The target is a DUF1330 domain-containing protein from Pseudomonadota.

Target sequence: MPKGYVIAQIKVTDPVAYPNYVKLVQATLEPFGGQFIVRGGQAVSYEGTPPGDRNVVIQFPSYQAAQDWYHSDIYAEAKAMRQAASSSVQTIVEGV

Starting minibinder sequence: MAASVEEIFRRILRKIRRYLRRKQNAPDGTKAEREKYRRLLQSFDAYYPDDAAEDEEEEEEEQ

Predicted starting complex, target first:
């Protein structure tokens, strides 16, 4: 079964508040089988202007699992905290 | 007054447990799927034991 991925490029705009989101998000992934496979590691941008320098990729067992997580009541409050403390592009894709 | 991070976390944990209980009891799920969610709920309660006990009491009172 193809995996699902959340791909995010994030600019942290409130570095005091953003860690609160980081504390909360991990638990929200568990019911959906989500796992961080990229989480703010070293990065170089060669072409184009990314919207932020923090890169995140979360792997899920399926595209639908990623969609279910993103729209869940479980994620909703953490999502709002992320949106208040950062700007980002968030994309859900299906893998091979 | 804005909810604390700890208060928000407890709400998230309650929503997770409700979701997992529904999935483990879903009549339209397979036996294997219901067992997967049952094991996941057990693991979750083991990792967050204080919140699990509190949530269990609230769930029982609501039902």
């Amino acid at each position: 079964m193809p995996k699902g991925y959340v791909i995010a490029q994030i600019k942290v705009t409130d570095p005091v508040a953003y860690p609160n989101y980081v504390k909360l998000v991990q638990a929200t992934l568990e019911p959906f089988g989500g796992q961080f496979i990229v989480r703010g590691g070293q990065a170089v941008s060669y072409e184009g202007t990314p919207p932020g320098d923090r890169n995140v990729v979360i792997q899920f067992p399926s595209y639908q699992a990623a969609q279910d997580w993103y729209h869940s009541d479980i994620y909703a409050e953490a999502k709002a905290m992320r949106q208040a403390a950062s700007s980002s592009v968030q994309t859900i894709v299906e893998g091979v | 007054m804005a909810a604390s991070v700890e208060e928000i976390f407890r709400r998230i944990l309650r929503k997770i447990r409700r979701y997992l209980r529904r999935k483990q009891n879903a009549p339209d799920g397979t036996k294997a799927e219901r067992e997967k969610y049952r094991r996941l709920l057990q693991s979750f309660d083991a990792y967050y034991p204080d919140d699990a006990a509190e949530d269990e009491e609230e769930e029982e009172e609501e039902q």

All structures and effects on binding are a prediction model's presumably sensible guesses, and none has been measured.

## Variant 1

Binder F9 rests on target L24, and binder R11 forms a salt bridge with target E77. What happens with the swaps F9→I and R11→A?

Result: Computed binding goes down sharply, and the starting design remains the template for further swaps. No reliable bound arrangement emerges. Losing the aromatic ring, the charge pair or both could be responsible.

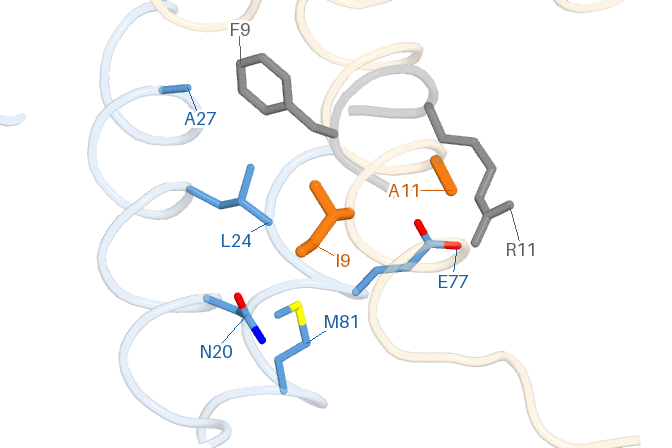
F9→I and R11→A near target L24 and E77, with old side chains gray, new ones orange and target residues blue. These views use one predicted model apiece and draw its polar contacts as dashes; the description keeps to bonds found in a majority of the models.

## Variant 2

Binder V5 touches target N20 and L24, sharing the leucine with binder F9. How do V5→S and F9→M fare?

Result: Predicted affinity is about the same, and the template stays. Serine only grazes target L24, while methionine maintains the packing there. A flexible hydrophobic chain can apparently stand in for the ring.

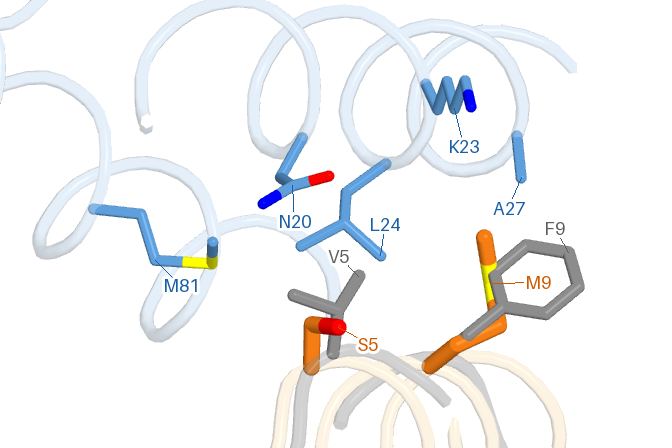
V5→S and F9→M beside target N20 and L24.

## Variant 3

Binder I16 lies against target A27, P31 and I74, and binder Y19 against target P31, F32 and I74. What follows from I16→K with Y19→W?

Result: This variant is expected to be a much weaker binder. Lysine hydrogen-bonds to the backbone of target A27 and pairs with E30, and tryptophan keeps tyrosine's partners. Binder F9 gains target A27, but binder L20 loses target P31. The new polar bonds may not repay the cost of putting charge and bulk on a hydrophobic patch.

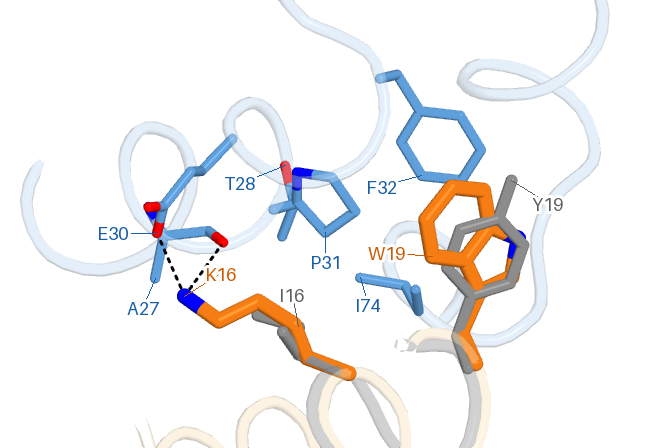
I16→K and Y19→W among target A27, E30, P31, F32 and I74.

## Variant 4

Binder F9 meets target L24, while Y37, on the binder's second helix, only brushes target P31. What do F9→I and Y37→F do?

Result: The predicted effect is strongly negative. Both positions keep their contacts, which leaves the drop unexplained. Isoleucine, branching close to the backbone, may suit position 9 poorly, though it is never tested alone.

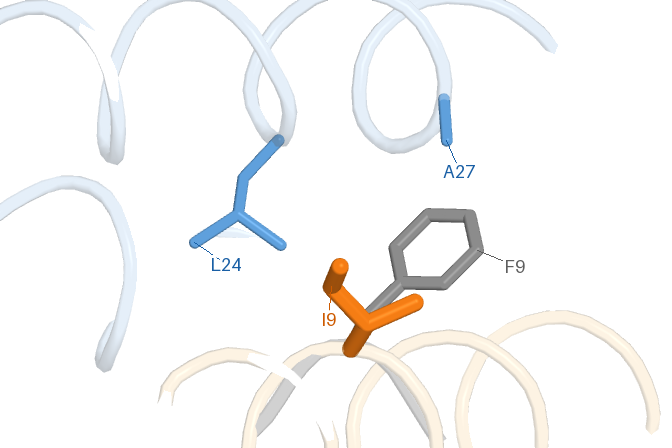
F9→I beside target L24 and A27.

## Variant 5

Binder I8 sits against target L24, E77 and M81. Binder K15 lies along target D73 and I74 and forms a salt bridge with E77. What about I8→L with K15→F?

Result: The pair is computed to be highly unfavorable, and the binder cannot be placed with confidence. Phenylalanine cannot complement acidic neighbors as lysine does, a plausible cost, although leucine's different shape may also matter.

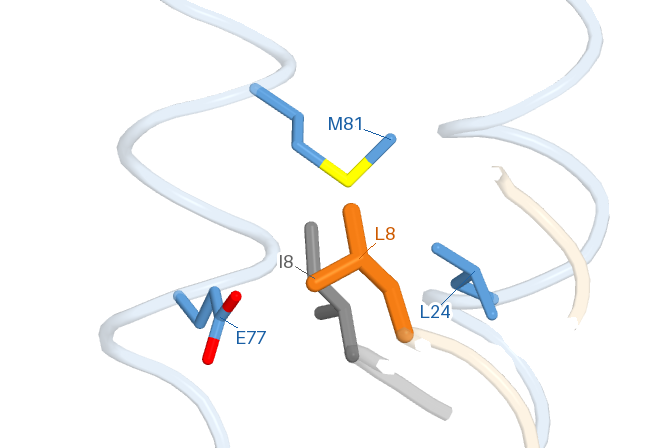
I8→L near target L24, E77 and M81.

## Variant 6

Binder F9 and I12 both touch target L24, and the isoleucine also reaches target T28. Where do F9→Y and I12→F lead?

Result: These swaps are expected to reduce affinity greatly. The modelled complex is too uncertain to read contacts from. A ring at position 12 might crowd the target helix, or the added hydroxyl at 9 might be poorly accommodated.

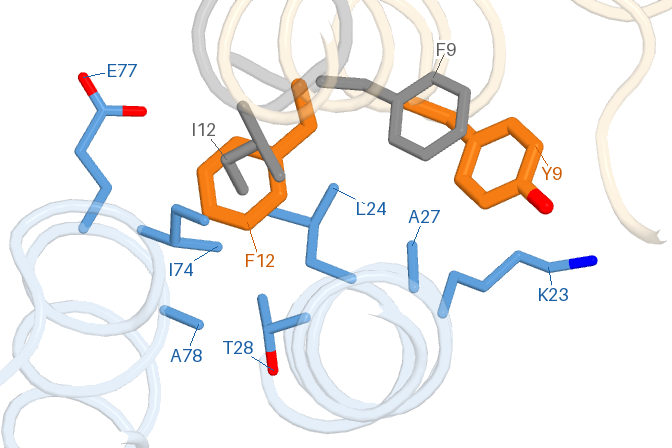
I12→F and F9→Y near target L24, A27 and T28.

## Variant 7

Together, binder I16 and Y19 cover target A27, P31, F32 and I74. How does the design respond to I16→R and Y19→Q?

Result: Computed binding falls steeply, with no dependable docking. Arginine and glutamine both favor water, so they probably make a poor cover for this nonpolar surface.

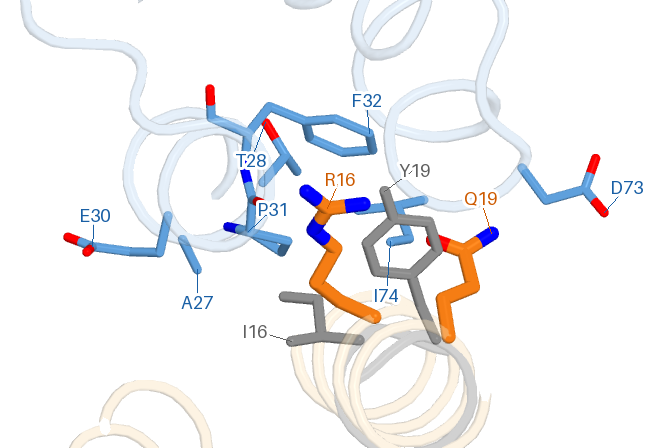
I16→R and Y19→Q, overlaid on the template's pose, near target A27, P31, F32 and I74.

## Variant 8

Binder R11 pairs with target E77, and binder I12 nestles against target L24 and T28. What should we expect of R11→K with I12→W?

Result: A far weaker binder is predicted, and its position on the target is unresolved. Lysine preserves the charge, so tryptophan's bulk is a natural suspect, but the two effects cannot be separated.

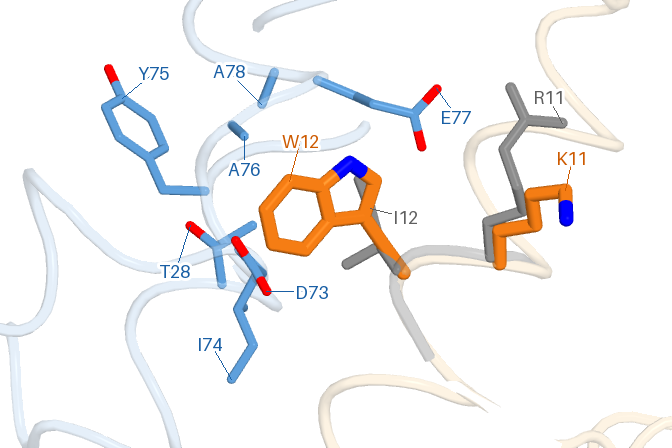
I12→W and R11→K, overlaid on the template's pose, near target T28, I74 and E77.

## Variant 9

Binder I12 contacts target L24 and T28, while binder Y19 spans target P31, F32 and I74. What comes of I12→N and Y19→V?

Result: The predicted effect is large and negative. No convincing complex forms in the model. Asparagine is polar and valine is short, so hydrophobic packing may suffer at two points along the helix.

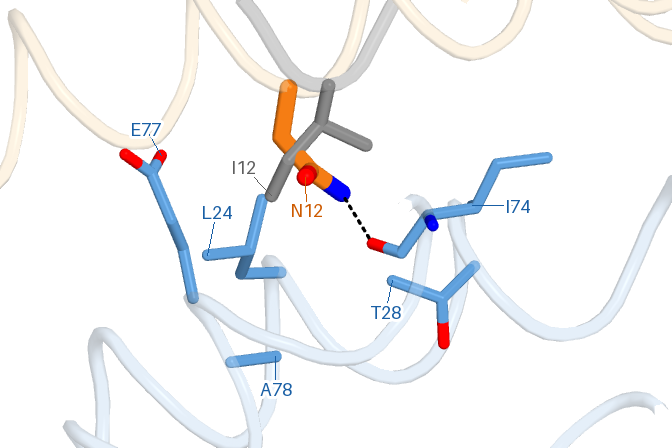
I12→N near target L24, T28 and I74.

## Variant 10

Binder I16 touches target A27, P31 and I74, whereas binder L41 has no lasting target contact. What is the effect of I16→G with L41→M?

Result: Computed binding is essentially unchanged, and neither swap is kept. Glycine hardly reaches target P31 and I74, but binder I12 now meets target A27, and binder F44 settles on target E30 and P31. This new packing may offset the missing side chain.

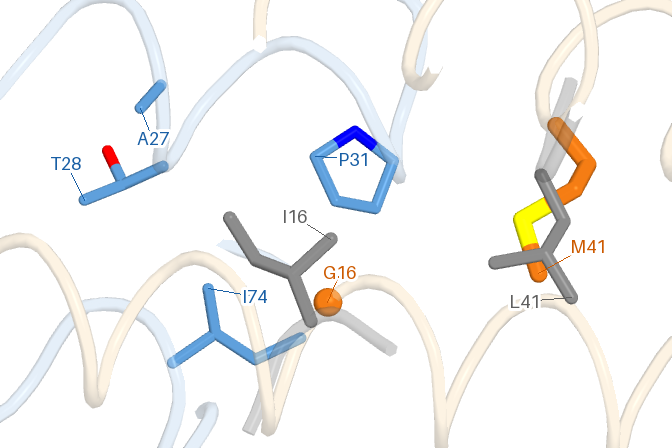
I16→G and L41→M, with target A27, T28, P31 and I74.

## Variant 11

On the binder's second helix, Y37 skims target P31, and binder Y47 has no consistent target partner. How do Y37→F and Y47→K fare?

Result: The pair is expected to enhance affinity, and this variant becomes the template. Phenylalanine still only skims the proline, while lysine forms a salt bridge with target E30. That charge pair is the likelier explanation, although neither swap is tested alone.

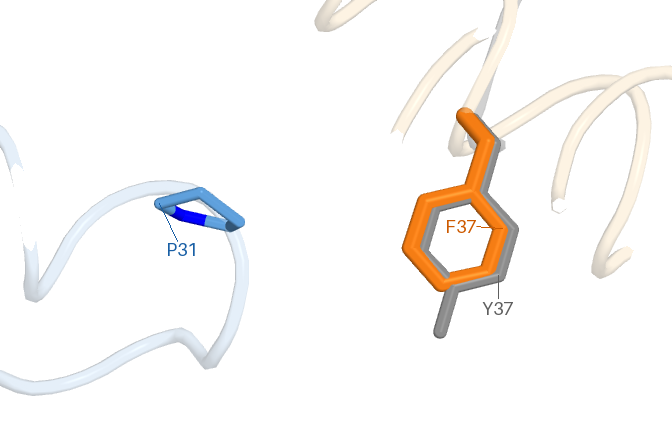
Y37→F beside target P31.

## Variant 12

Binder I8 leans on target L24, E77 and M81, and binder I16 on target A27, P31 and I74. What happens with I8→M and I16→E?

Result: The combination is computed to be very unfavorable. Methionine keeps the same partners, glutamate hydrogen-bonds to the backbone of target T28, and binder F9 picks up target A27. As with lysine earlier, stripping water from a charge beside target P31 and I74 may cost more than the bond returns.

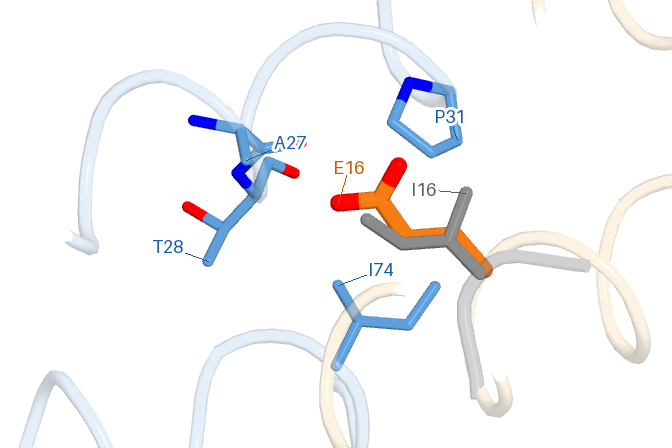
I16→E among target A27, T28, P31 and I74.

## Variant 13

Binder I16 and Y19 share target P31 and I74, and also touch target A27 and F32, respectively. What about I16→W with Y19→R?

Result: Predicted affinity drops a long way, and no trustworthy binding mode appears. Tryptophan may be too large for position 16, while arginine puts a charge where an aromatic ring met nonpolar groups.

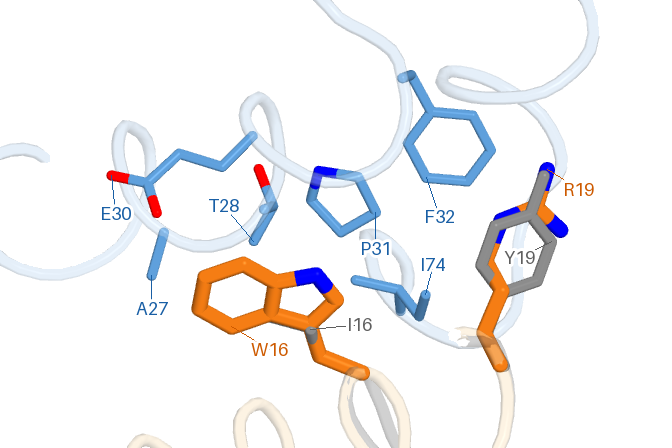
I16→W and Y19→R near target A27, P31, F32 and I74.

## Variant 14

Binder R11 lies against target E77 in a salt bridge, and binder L40 lightly touches target E30. What do R11→K and L40→P bring?

Result: This variant is expected to bind much more weakly. Lysine retains the bridge to target E77, and binder K15 gains a hydrogen bond to the backbone of target D73. However, proline makes no stable target contact, binder K47 loses target E30, and binder L20 loses target P31. Proline probably distorts the second helix.

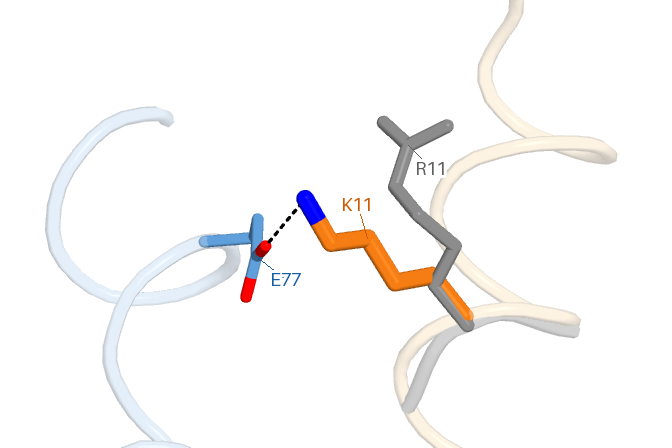
R11→K beside target E77.

## Variant 15

Neither binder K31, in the second helix, nor binder E54, in a loop, has a regular target partner. How do K31→E and E54→G play out?

Result: The predicted effect is roughly neutral, so the template stands. The new residues also stay off the target, which probably explains why these charge changes matter little.

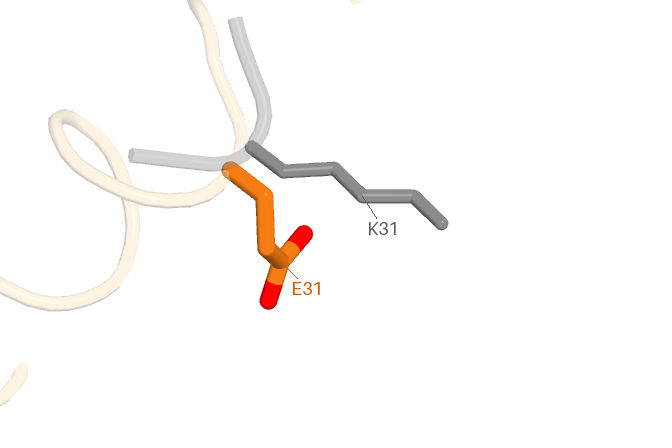
K31→E, with no target residue near enough to draw.

## Variant 16

Binder Y19 covers target P31, F32 and I74, while binder P49 sits in a loop without lasting target contact. What follows from Y19→F and P49→A?

Result: Computed binding holds about level, and the swaps are not carried forward. Phenylalanine keeps the same partners, and alanine gains none. This suggests that the ring at position 19 matters more than its hydroxyl.

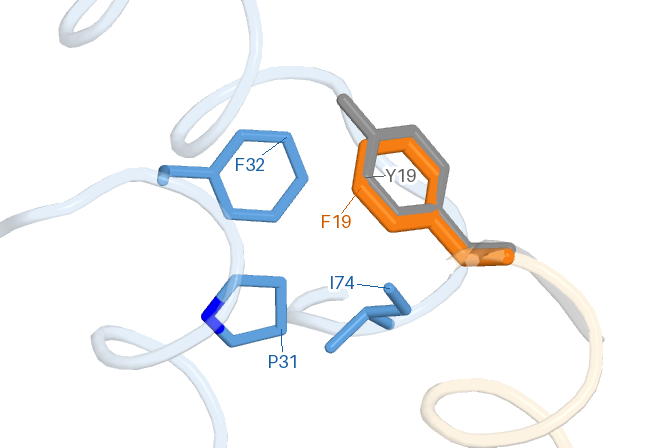
Y19→F against target P31, F32 and I74.

## Variant 17

Binder V5 contacts target N20 and L24, and binder K15 touches target D73 and I74 while pairing with E77. Where do V5→Q and K15→A lead?

Result: They are expected to reduce affinity. Glutamine hydrogen-bonds to the backbone of target N20 but leaves L24, and alanine retains only target I74. Since serine at position 5 is tolerated in variant 2, losing lysine's acidic partners seems the likelier cause.

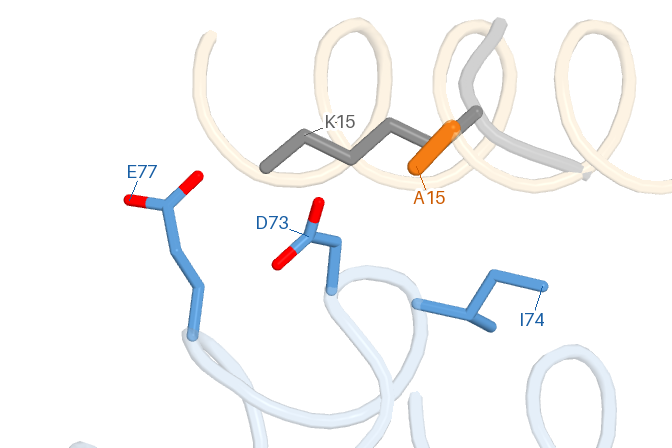
K15→A near target D73, I74 and E77.

## Variant 18

Binder A3, in the opening loop, makes no persistent target contact, and binder I16 rests on target A27, P31 and I74. What happens with A3→P and I16→G?

Result: Computed binding goes up, and this variant becomes the template. Proline just grazes target E77, as glycine does target P31 and I74. Again binder I12 gains target A27 and binder F44 gains target E30 and P31, though binder I8 loses target M81. Glycine may let the second helix approach. Because the same swap gives no net gain in variant 10, proline or the template's earlier swaps may contribute.

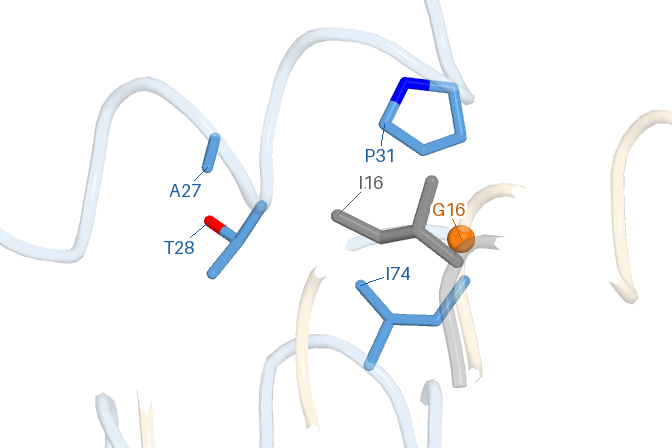
I16→G near target A27, T28, P31 and I74.

## What this target wants

Variant 18 is the best design overall and is expected to be a much stronger binder than the start. It carries A3→P, I16→G, Y37→F and Y47→K.

Final sequence: MAPSVEEIFRRILRKGRRYLRRKQNAPDGTKAEREKFRRLLQSFDAKYPDDAAEDEEEEEEEQ

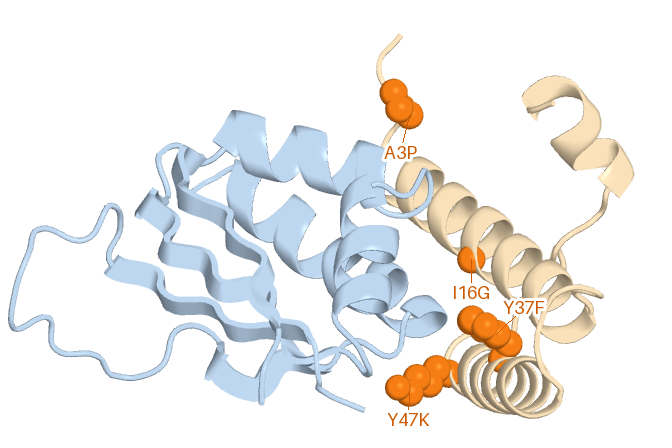
The final complex, with the target pale blue, the binder pale orange and side chains that differ from the start as orange spheres.

The predictions favor a hydrophobic stripe along the binder's first helix. Binder V5, I8, F9 and I12 gather around target L24, binder Y19 covers target P31, F32 and I74, and binder L20 joins it on the proline. The preferred side chains are isoleucine at 8 and 12, phenylalanine or methionine at 9, and tyrosine or phenylalanine at 19, while position 5 accepts valine or serine. Position 16 takes isoleucine or glycine, the latter apparently making room for binder F44 on target E30 and P31. Nearby, binder Y48 lies against target A27 and E30.

Around that stripe, the predictions favor positive side chains facing the target's acids: binder R11 at target E77, binder K15 at target D73, and binder K47 at target E30.

They disfavor variants with charge or great bulk at 16, aromatic or polar residues at 12, isoleucine at 9, no ring at 19, no positive charge at 11 or 15, or proline within the second helix. Since every variant pairs two swaps, each of these single-position preferences remains an inference.